Nanobody substitutions against the small subunit of molybdopterin synthase

The surface covered by this nanobody was a patch of strands and loops on the molybdopterin synthase small subunit from Marinomonas, where exposed phenylalanines lay beside acidic side chains. All structures and outcomes here were computed predictions, with no binding measurements behind them.

Target sequence: MSNAENQIKHKVNVVFFASLKEVIGQANYSIELVLPLSIAQLKQQLVSELDKGDALLDKGIQSSVDFEFTRDDDLVPVNVTEVAFFPPVTGG

Starting nanobody: QLQLVESGGGLVQAGGSMRLSCAASRNIIDLDVGWHRQAPGKQRELVAKIDDVGPLYADSVKGRFTISRDNTKNTVYLQMNSLKVEDTAVYYCAARDTIHIAFYWGQGTQVTVSS

Computed backbone of the complex, before any changes:
């Protein structure tokens, strides 16, 4: 049985770029997370906390941790400063 | 393409100061820029960045480090004051193109802080 007092929550800044910022209605959001967790798990928590967070589930949404691309099954590490989400790239 | 080249690293005594420079091969006015570091045996971490909102710093360096940029020289700086032994790391300059969704990295410069 896990002990809840051993899980430390981290405040993580999540940033939304381009059209995602407009859809979500804000450029960033400070979220409390138990780290590490996957990008997929982070998306689900953001959906539950943000009105328009389900936009993050759209096909082609890209993510990064501290200037490095991530996939949904990659983990957000305990030393993260920022997680960013981008809409799908159009054109070139 | 964008190339980033760091300079200014070296050996410094604890309590000292050092300024790192990052020269970009082209105009970087529309890019987010940052400095990351990786200490031996540790994961790489973002130290400081500049984006549209302004500068942001890791908690471990707040009040001691200052990131700045000179767009006319295509250069990013990291002023490091009150250096500690735990600041010893390879420091990497990075840039992020949020329109084309691309990241660019330098090869790094070693900073060694001796007690």
């Amino acid at each position: 049985m896990s002990n809840a007092e051993n899980q430390i929550k981290h405040k993580v800044n999540v940033v939304f770029f381009a059209s995602l910022k407009e859809v979500i209605g804000q450029a960033n959001y400070s979220i409390e997370l138990v780290l590490p967790l996957s990008i997929a798990q982070l998306k689900q928590q953001l959906v539950s906390e943000l009105d328009k967070g389900d936009a993050l589930l759209d096909k082609g949404i890209q993510s990064s941790v501290d200037f490095e691309f991530t996939r949904d099954d990659d983990l957000v590490p305990v030393n993260v400063t920022e997680v960013a989400f981008f809409p799908p790239v159009t054109g070139g | 393409q964008l190339q980033l080249v760091e300079s200014g690293g070296g050996l410094v005594q604890a309590g000292g100061s050092m300024r790192l420079s990052c020269a970009a091969s082209r105009n970087i006015i529309d890019l987010d820029v940052g400095w990351h570091r990786q200490a031996p045996g540790k994961q790489r971490e973002l130290v400081a960045k500049i984006d549209d909102v302004g500068p942001l710093y890791a908690d471990s360096v707040k009040g001691r480090f200052t990131i700045s940029r000179d767009n006319t020289k295509n250069t990013v700086y990291l002023q490091m004051n009150s250096l500690k032994v735990e600041d010893t790391a390879v420091y990497y300059c990075a840039a992020r193109d949020t329109i084309h969704i691309a990241f660019y990295w330098g090869q790094g410069t070693q900073v060694t802080v001796s007690s």

The binder's CDR3 lay across target F17, F67, F69 and F86, while its framework and CDR2 met target D66, F67, E68, T81 and E82. Each variant was made from the best design so far, the template, and compared with it. Substituted residues always belonged to the binder, and the partners named for them to the target.

The first variant was T98A/A102V, in CDR3. T98 had rested against target F17 and F86, while A102 had no lasting contact. It ranked higher and became the template. A98 kept only F17, and binder R96 now reached F86. The smaller side chain may have made room for the arginine, though neither substitution was tested alone.

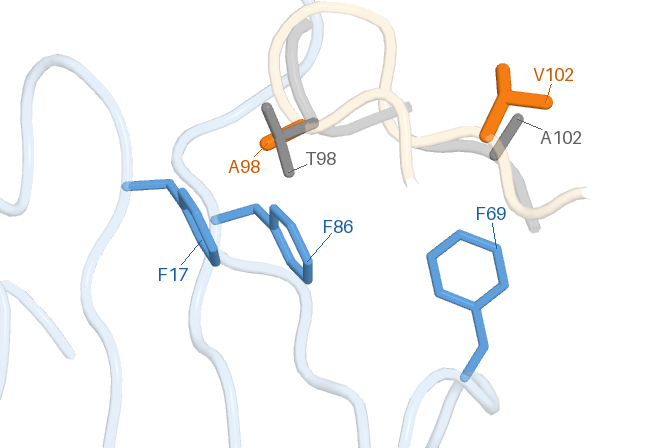
T98A/A102V beside target F17, F69 and F86, with old side chains gray, new ones orange and target residues blue. Here and below, any dashes link polar atoms that lie close in one sampled model; a bond that most other predictions lack is treated as absent in the text.

In CDR1, D32I/G34S replaced two residues that grazed target F67, with D32 also brushing F17. This variant ranked far lower and could not be placed reliably on the target. Losing the aspartate or crowding the glycine's site may have disturbed the binding face.

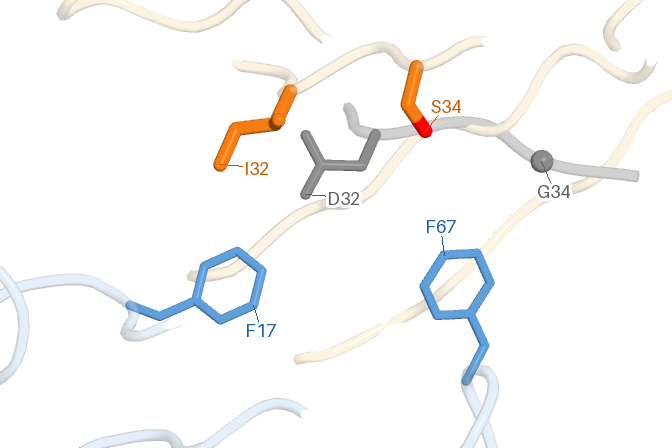
D32I/G34S near target F17 and F67.

Y57K/A95S changed a CDR2 tyrosine that skimmed target T81 and a CDR3 alanine that skimmed F67. The pair ranked lower. K57 had no stable partner and S95 stayed at the edge of F67, so the contacts explained little.

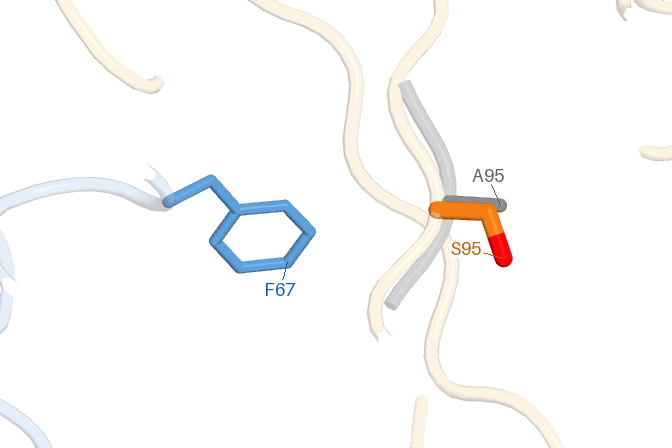
A95S beside target F67.

Next came L56Y/R96F. In CDR2, L56 had lain against target N13 and T81; in CDR3, R96 had touched F17, F67 and F86 and formed a salt bridge with E82. The result ranked far lower, with no dependable binding arrangement. Phenylalanine could not replace the charge pair, a plausible cause, although the tyrosine may also have contributed.

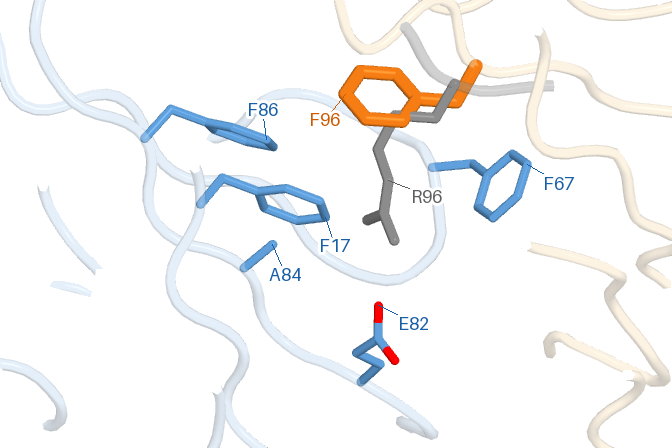
R96F among target F17, F67, E82 and F86.

Y57I/I101L altered the tyrosine bordering target T81 and a CDR3 isoleucine nestled among Q62, F69, F86 and V89. The ranking was about level, and the template stayed. L101 kept the same partners, suggesting that a similarly sized hydrophobic side chain could serve there.

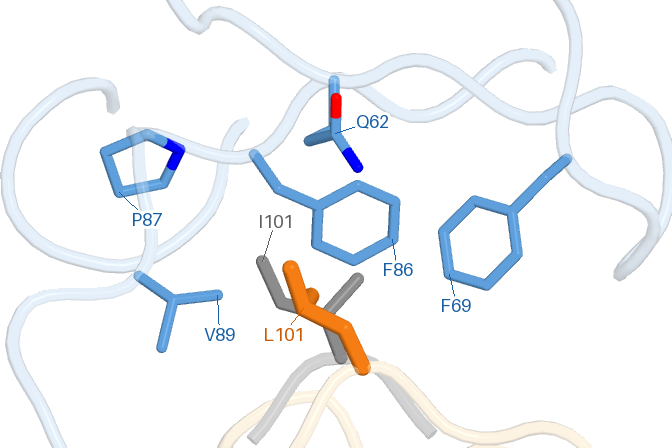
I101L among target Q62, F69, F86 and V89.

P55I/I99P removed a proline from CDR2 and added one to CDR3, at positions without persistent target contacts. It ranked higher, and both substitutions were carried forward. Neither new residue engaged the target, but binder L46 gained a backbone hydrogen bond to target D66. Because proline restricts the backbone, altered loop shape was a possible explanation.

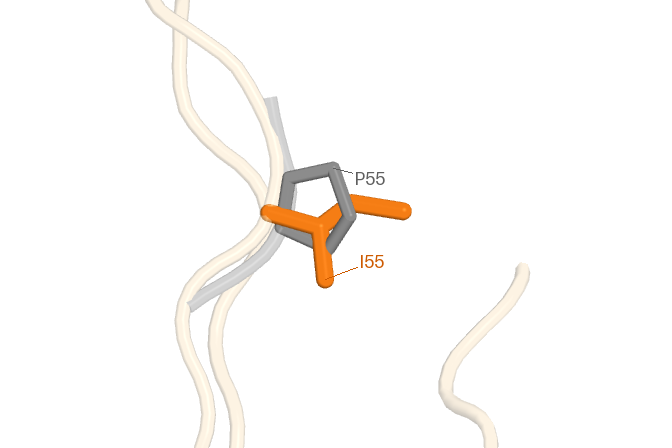
P55I, with no target residue close enough to show.

D32S/I101V shortened the aspartate bordering target F17 and F67 and the isoleucine touching Q62, F69, F86 and V89. A far lower ranking followed. S32 grazed only F67, and V101 lost Q62 and V89. Valine may have been too short to fill the site, though the missing aspartate could also have mattered.

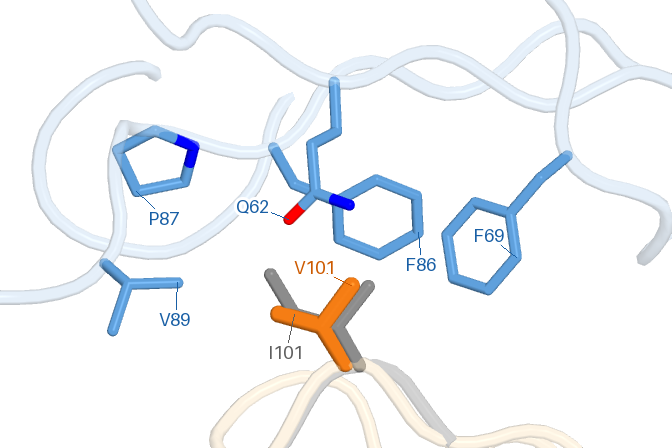
I101V among target Q62, F69, F86 and V89.

D32L/L56Y replaced the same aspartate near target F17 and F67, along with the leucine on N13 and T81. It ranked far lower, and its position on the target was uncertain. Every variant lacking D32 had now fared badly, hinting at a role beyond its slight contacts, but each had carried a second substitution.

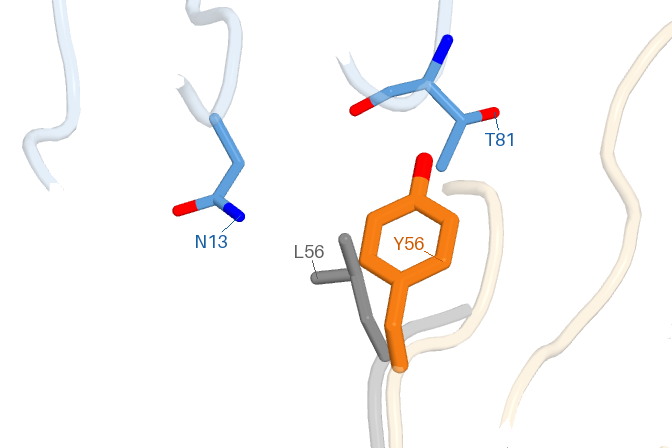
L56Y overlaid on the template's pose near target N13 and T81.

With L56H/R96Q, polar residues replaced the leucine on target N13 and T81 and the arginine spanning the phenylalanines and E82. The variant ranked far lower. No reliable complex emerged, perhaps because glutamine could offer hydrogen bonds but lacked arginine's charge and reach.

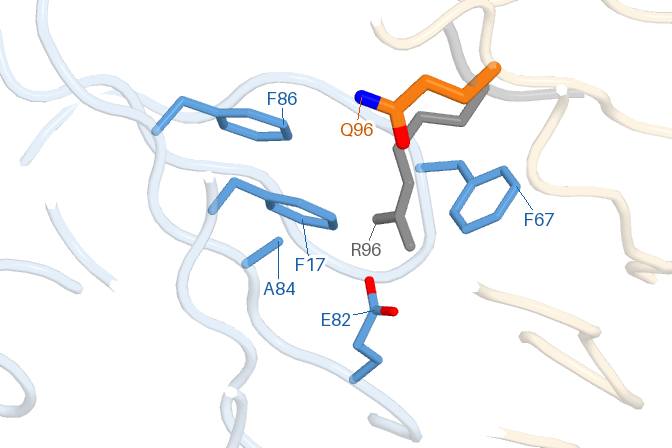
R96Q overlaid on the template's pose near target F17, F67, E82 and F86.

L31Y/V53G changed a CDR1 leucine with no regular partner and a CDR2 valine that brushed target A27 and N28. This pair ranked higher and entered the template. Neither new residue held a target contact, so any benefit probably came indirectly, perhaps through loop conformation.

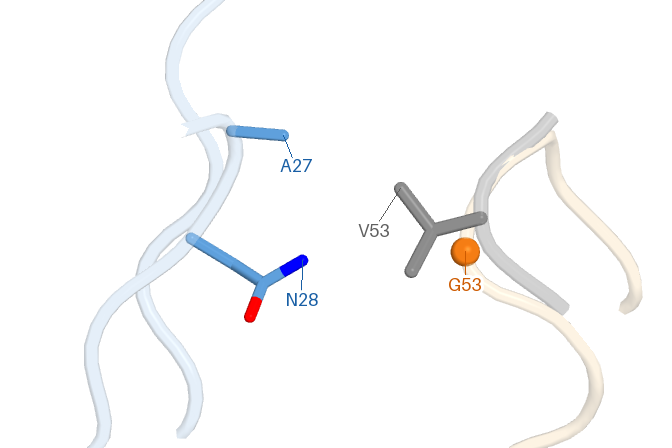
V53G near target A27 and N28.

In Y57K/A98L, the old residues had grazed target T81 and rested on F17, respectively. The design ranked lower. Both contacts survived, but binder I101 lost target Q62 and binder F103 lost target F86. The bulkier leucine may have displaced CDR3, although Y57K had also appeared in an earlier variant that ranked lower.

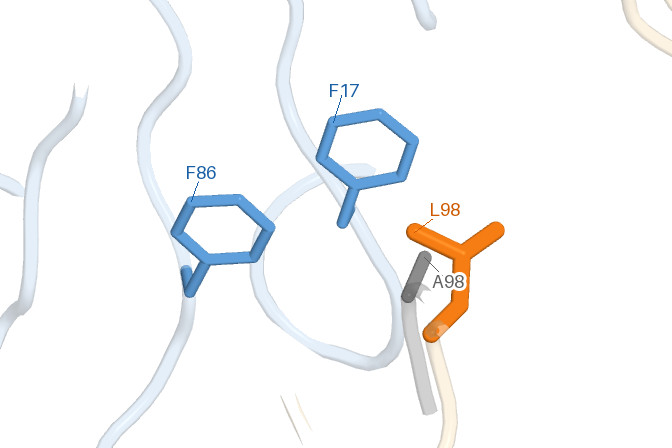
A98L beside target F17 and F86.

D51E/R96K preserved both charges. D51, in CDR2, had sat near the like-charged target E82, while R96 had paired with E82 and lain against the phenylalanines. The variant ranked far lower and had no trustworthy placement. Lysine may have lacked the flat guanidinium group needed against the rings, or the longer glutamate may have increased repulsion.

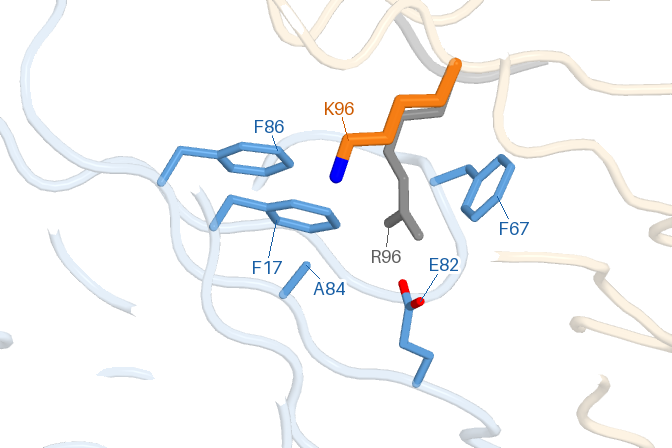
R96K overlaid on the template's pose near target F17, F67, E82 and F86.

I29A/P99V involved CDR1 and CDR3 residues that made no sustained contact. The ranking hardly moved, and the template was retained. The new residues also lacked partners, and the result suggested that proline at 99 was not essential.

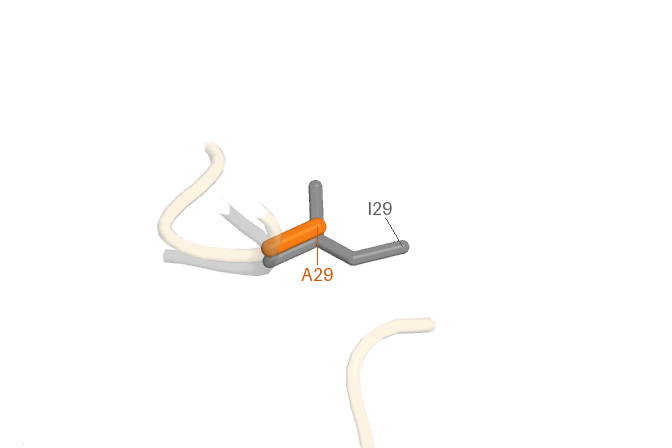
I29A, with no target residue near enough to draw.

Y57F/R96K removed a hydroxyl from the residue skimming target T81 and replaced the arginine on F17, F67, F86 and E82. It ranked far lower, without a credible binding arrangement. Lysine had now fared badly alongside two different substitutions, strengthening the inference that positive charge alone was insufficient at 96.

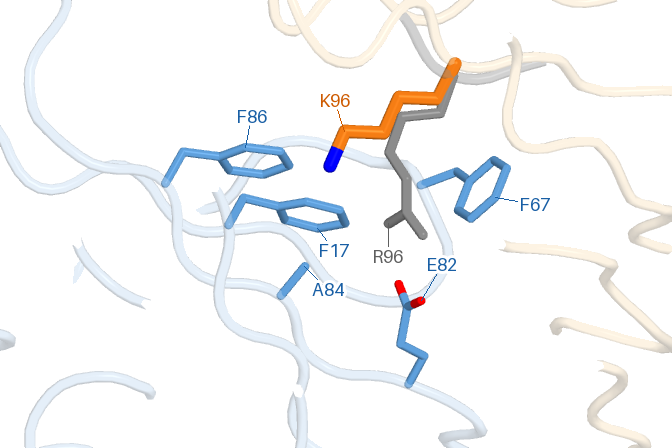
R96K on the template's pose, beside target F17, F67, E82 and F86.

L56F/F103Y changed the leucine on target N13 and T81 and a CDR3 phenylalanine seated among S64, F67, F69 and F86. It ranked about even with the template and was not adopted. F56 kept only N13, while Y103 gained a hydrogen bond to S64 and lost F86. Gains and losses may have cancelled.

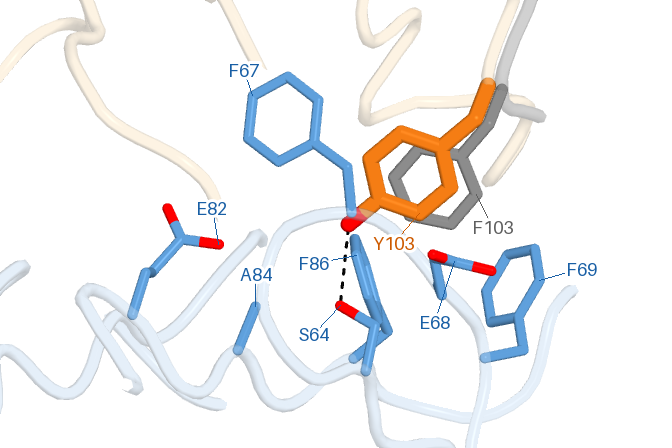
F103Y among target S64, F67, F69 and F86.

L56T/I101H replaced the leucine on target N13 and T81 and the isoleucine on Q62, F69 and F86. The outcome was a far lower rank. H101 kept its partners, added V89 and hydrogen-bonded to Q62, but T56 only brushed its neighbours. Binder H36 also lost its hydrogen bond to target D66. The new polar contact apparently could not offset looser contact elsewhere.

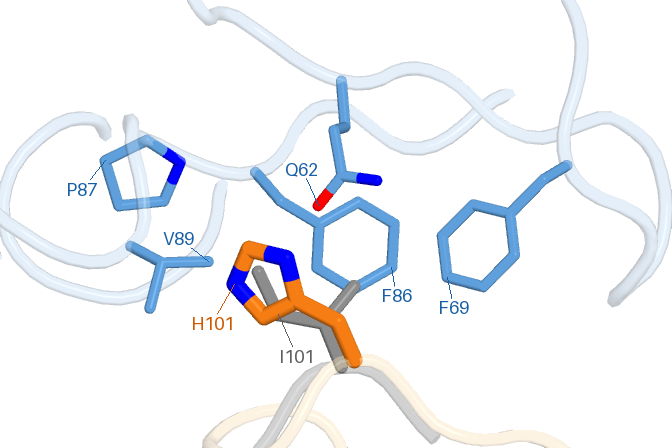
I101H among target Q62, F69, F86 and V89.

R96S/I101T put small hydroxyl-bearing residues where arginine had met target F17, F67, F86 and E82, and isoleucine had met Q62, F69 and F86. This ranked far lower, leaving the complex poorly defined. The likely costs were the salt bridge and much of the cover over the aromatic patch.

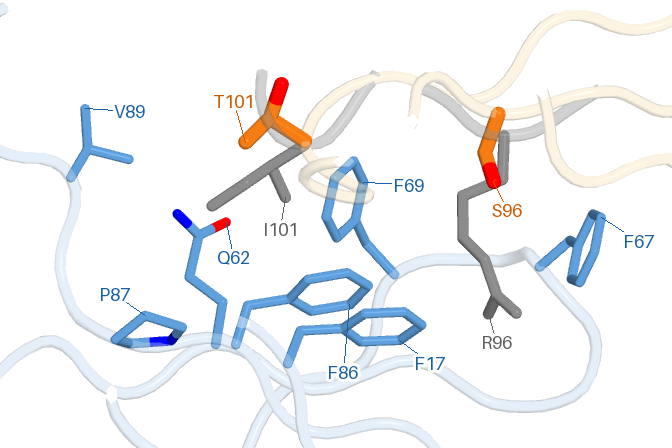
R96S/I101T overlaid on the template's pose near target F17, F67, F69 and F86.

A98M/F103L exchanged the alanine on target F17 and the ring among S64, F67, F69 and F86. The variant ranked far lower. M98 still touched F17, but L103 retained only F67. Leucine probably could not span the site as a ring did, and added bulk at 98 may have contributed.

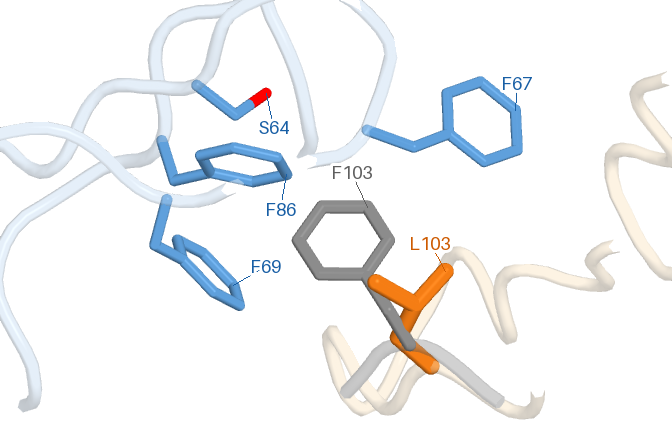
F103L among target S64, F67, F69 and F86.

A58N/A98Y enlarged a CDR2 alanine grazing target T81 and the CDR3 alanine on F17. It ranked lower. N58 formed hydrogen bonds to T81 and the backbone of N79, and Y98 stayed on F17. However, binder I101 and F103 lost target Q62 and F86, respectively, just as in the A98L variant, again suggesting crowding at 98.

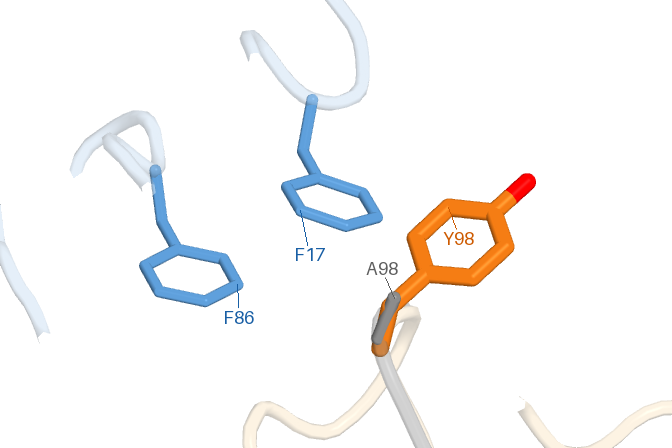
A98Y beside target F17 and F86.

The best design overall combined T98A/A102V, P55I/I99P and L31Y/V53G, and ranked far higher than the start, with a confidently predicted interface. Of these positions, only 98 steadily touched the target.

Final nanobody: QLQLVESGGGLVQAGGSMRLSCAASRNIIDYDVGWHRQAPGKQRELVAKIDDGGILYADSVKGRFTISRDNTKNTVYLQMNSLKVEDTAVYYCAARDAPHIVFYWGQGTQVTVSS

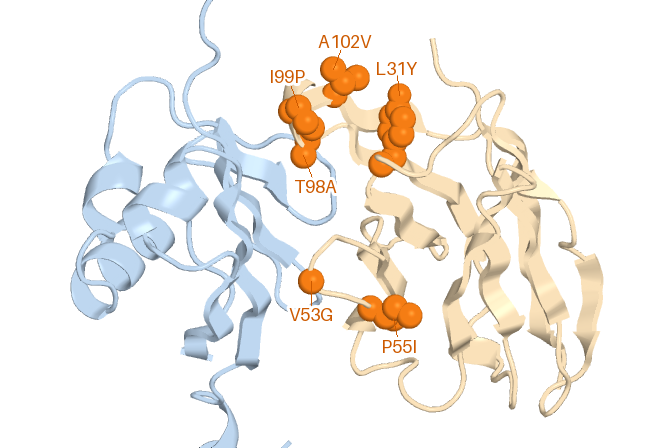
The final complex, with the target pale blue, the binder pale orange and side chains that differ from the start as orange spheres.

The predictions favored a binder that covered the target's phenylalanines while pairing with the acids beside them. In CDR3, that meant arginine at 96 to do both, a small residue at 98, isoleucine or leucine at 101, and an aromatic ring at 103. Around this core, binder R44 and K49 formed salt bridges with target E68 and E82, binder H36 and L46 supplied hydrogen bonds, and binder W105 lay against target F67 and E68. Leucine or phenylalanine appeared to suit binder position 56.

Because substitutions came in pairs, these preferences remained inferences. The predictions argued against replacing binder R96 or D32, adding bulk at 98, removing the ring at 103, placing lysine at 57, or using smaller or more polar residues at 56 and 101. They favored keeping the core packing intact, even over new side-chain hydrogen bonds, and varying the loop positions around it.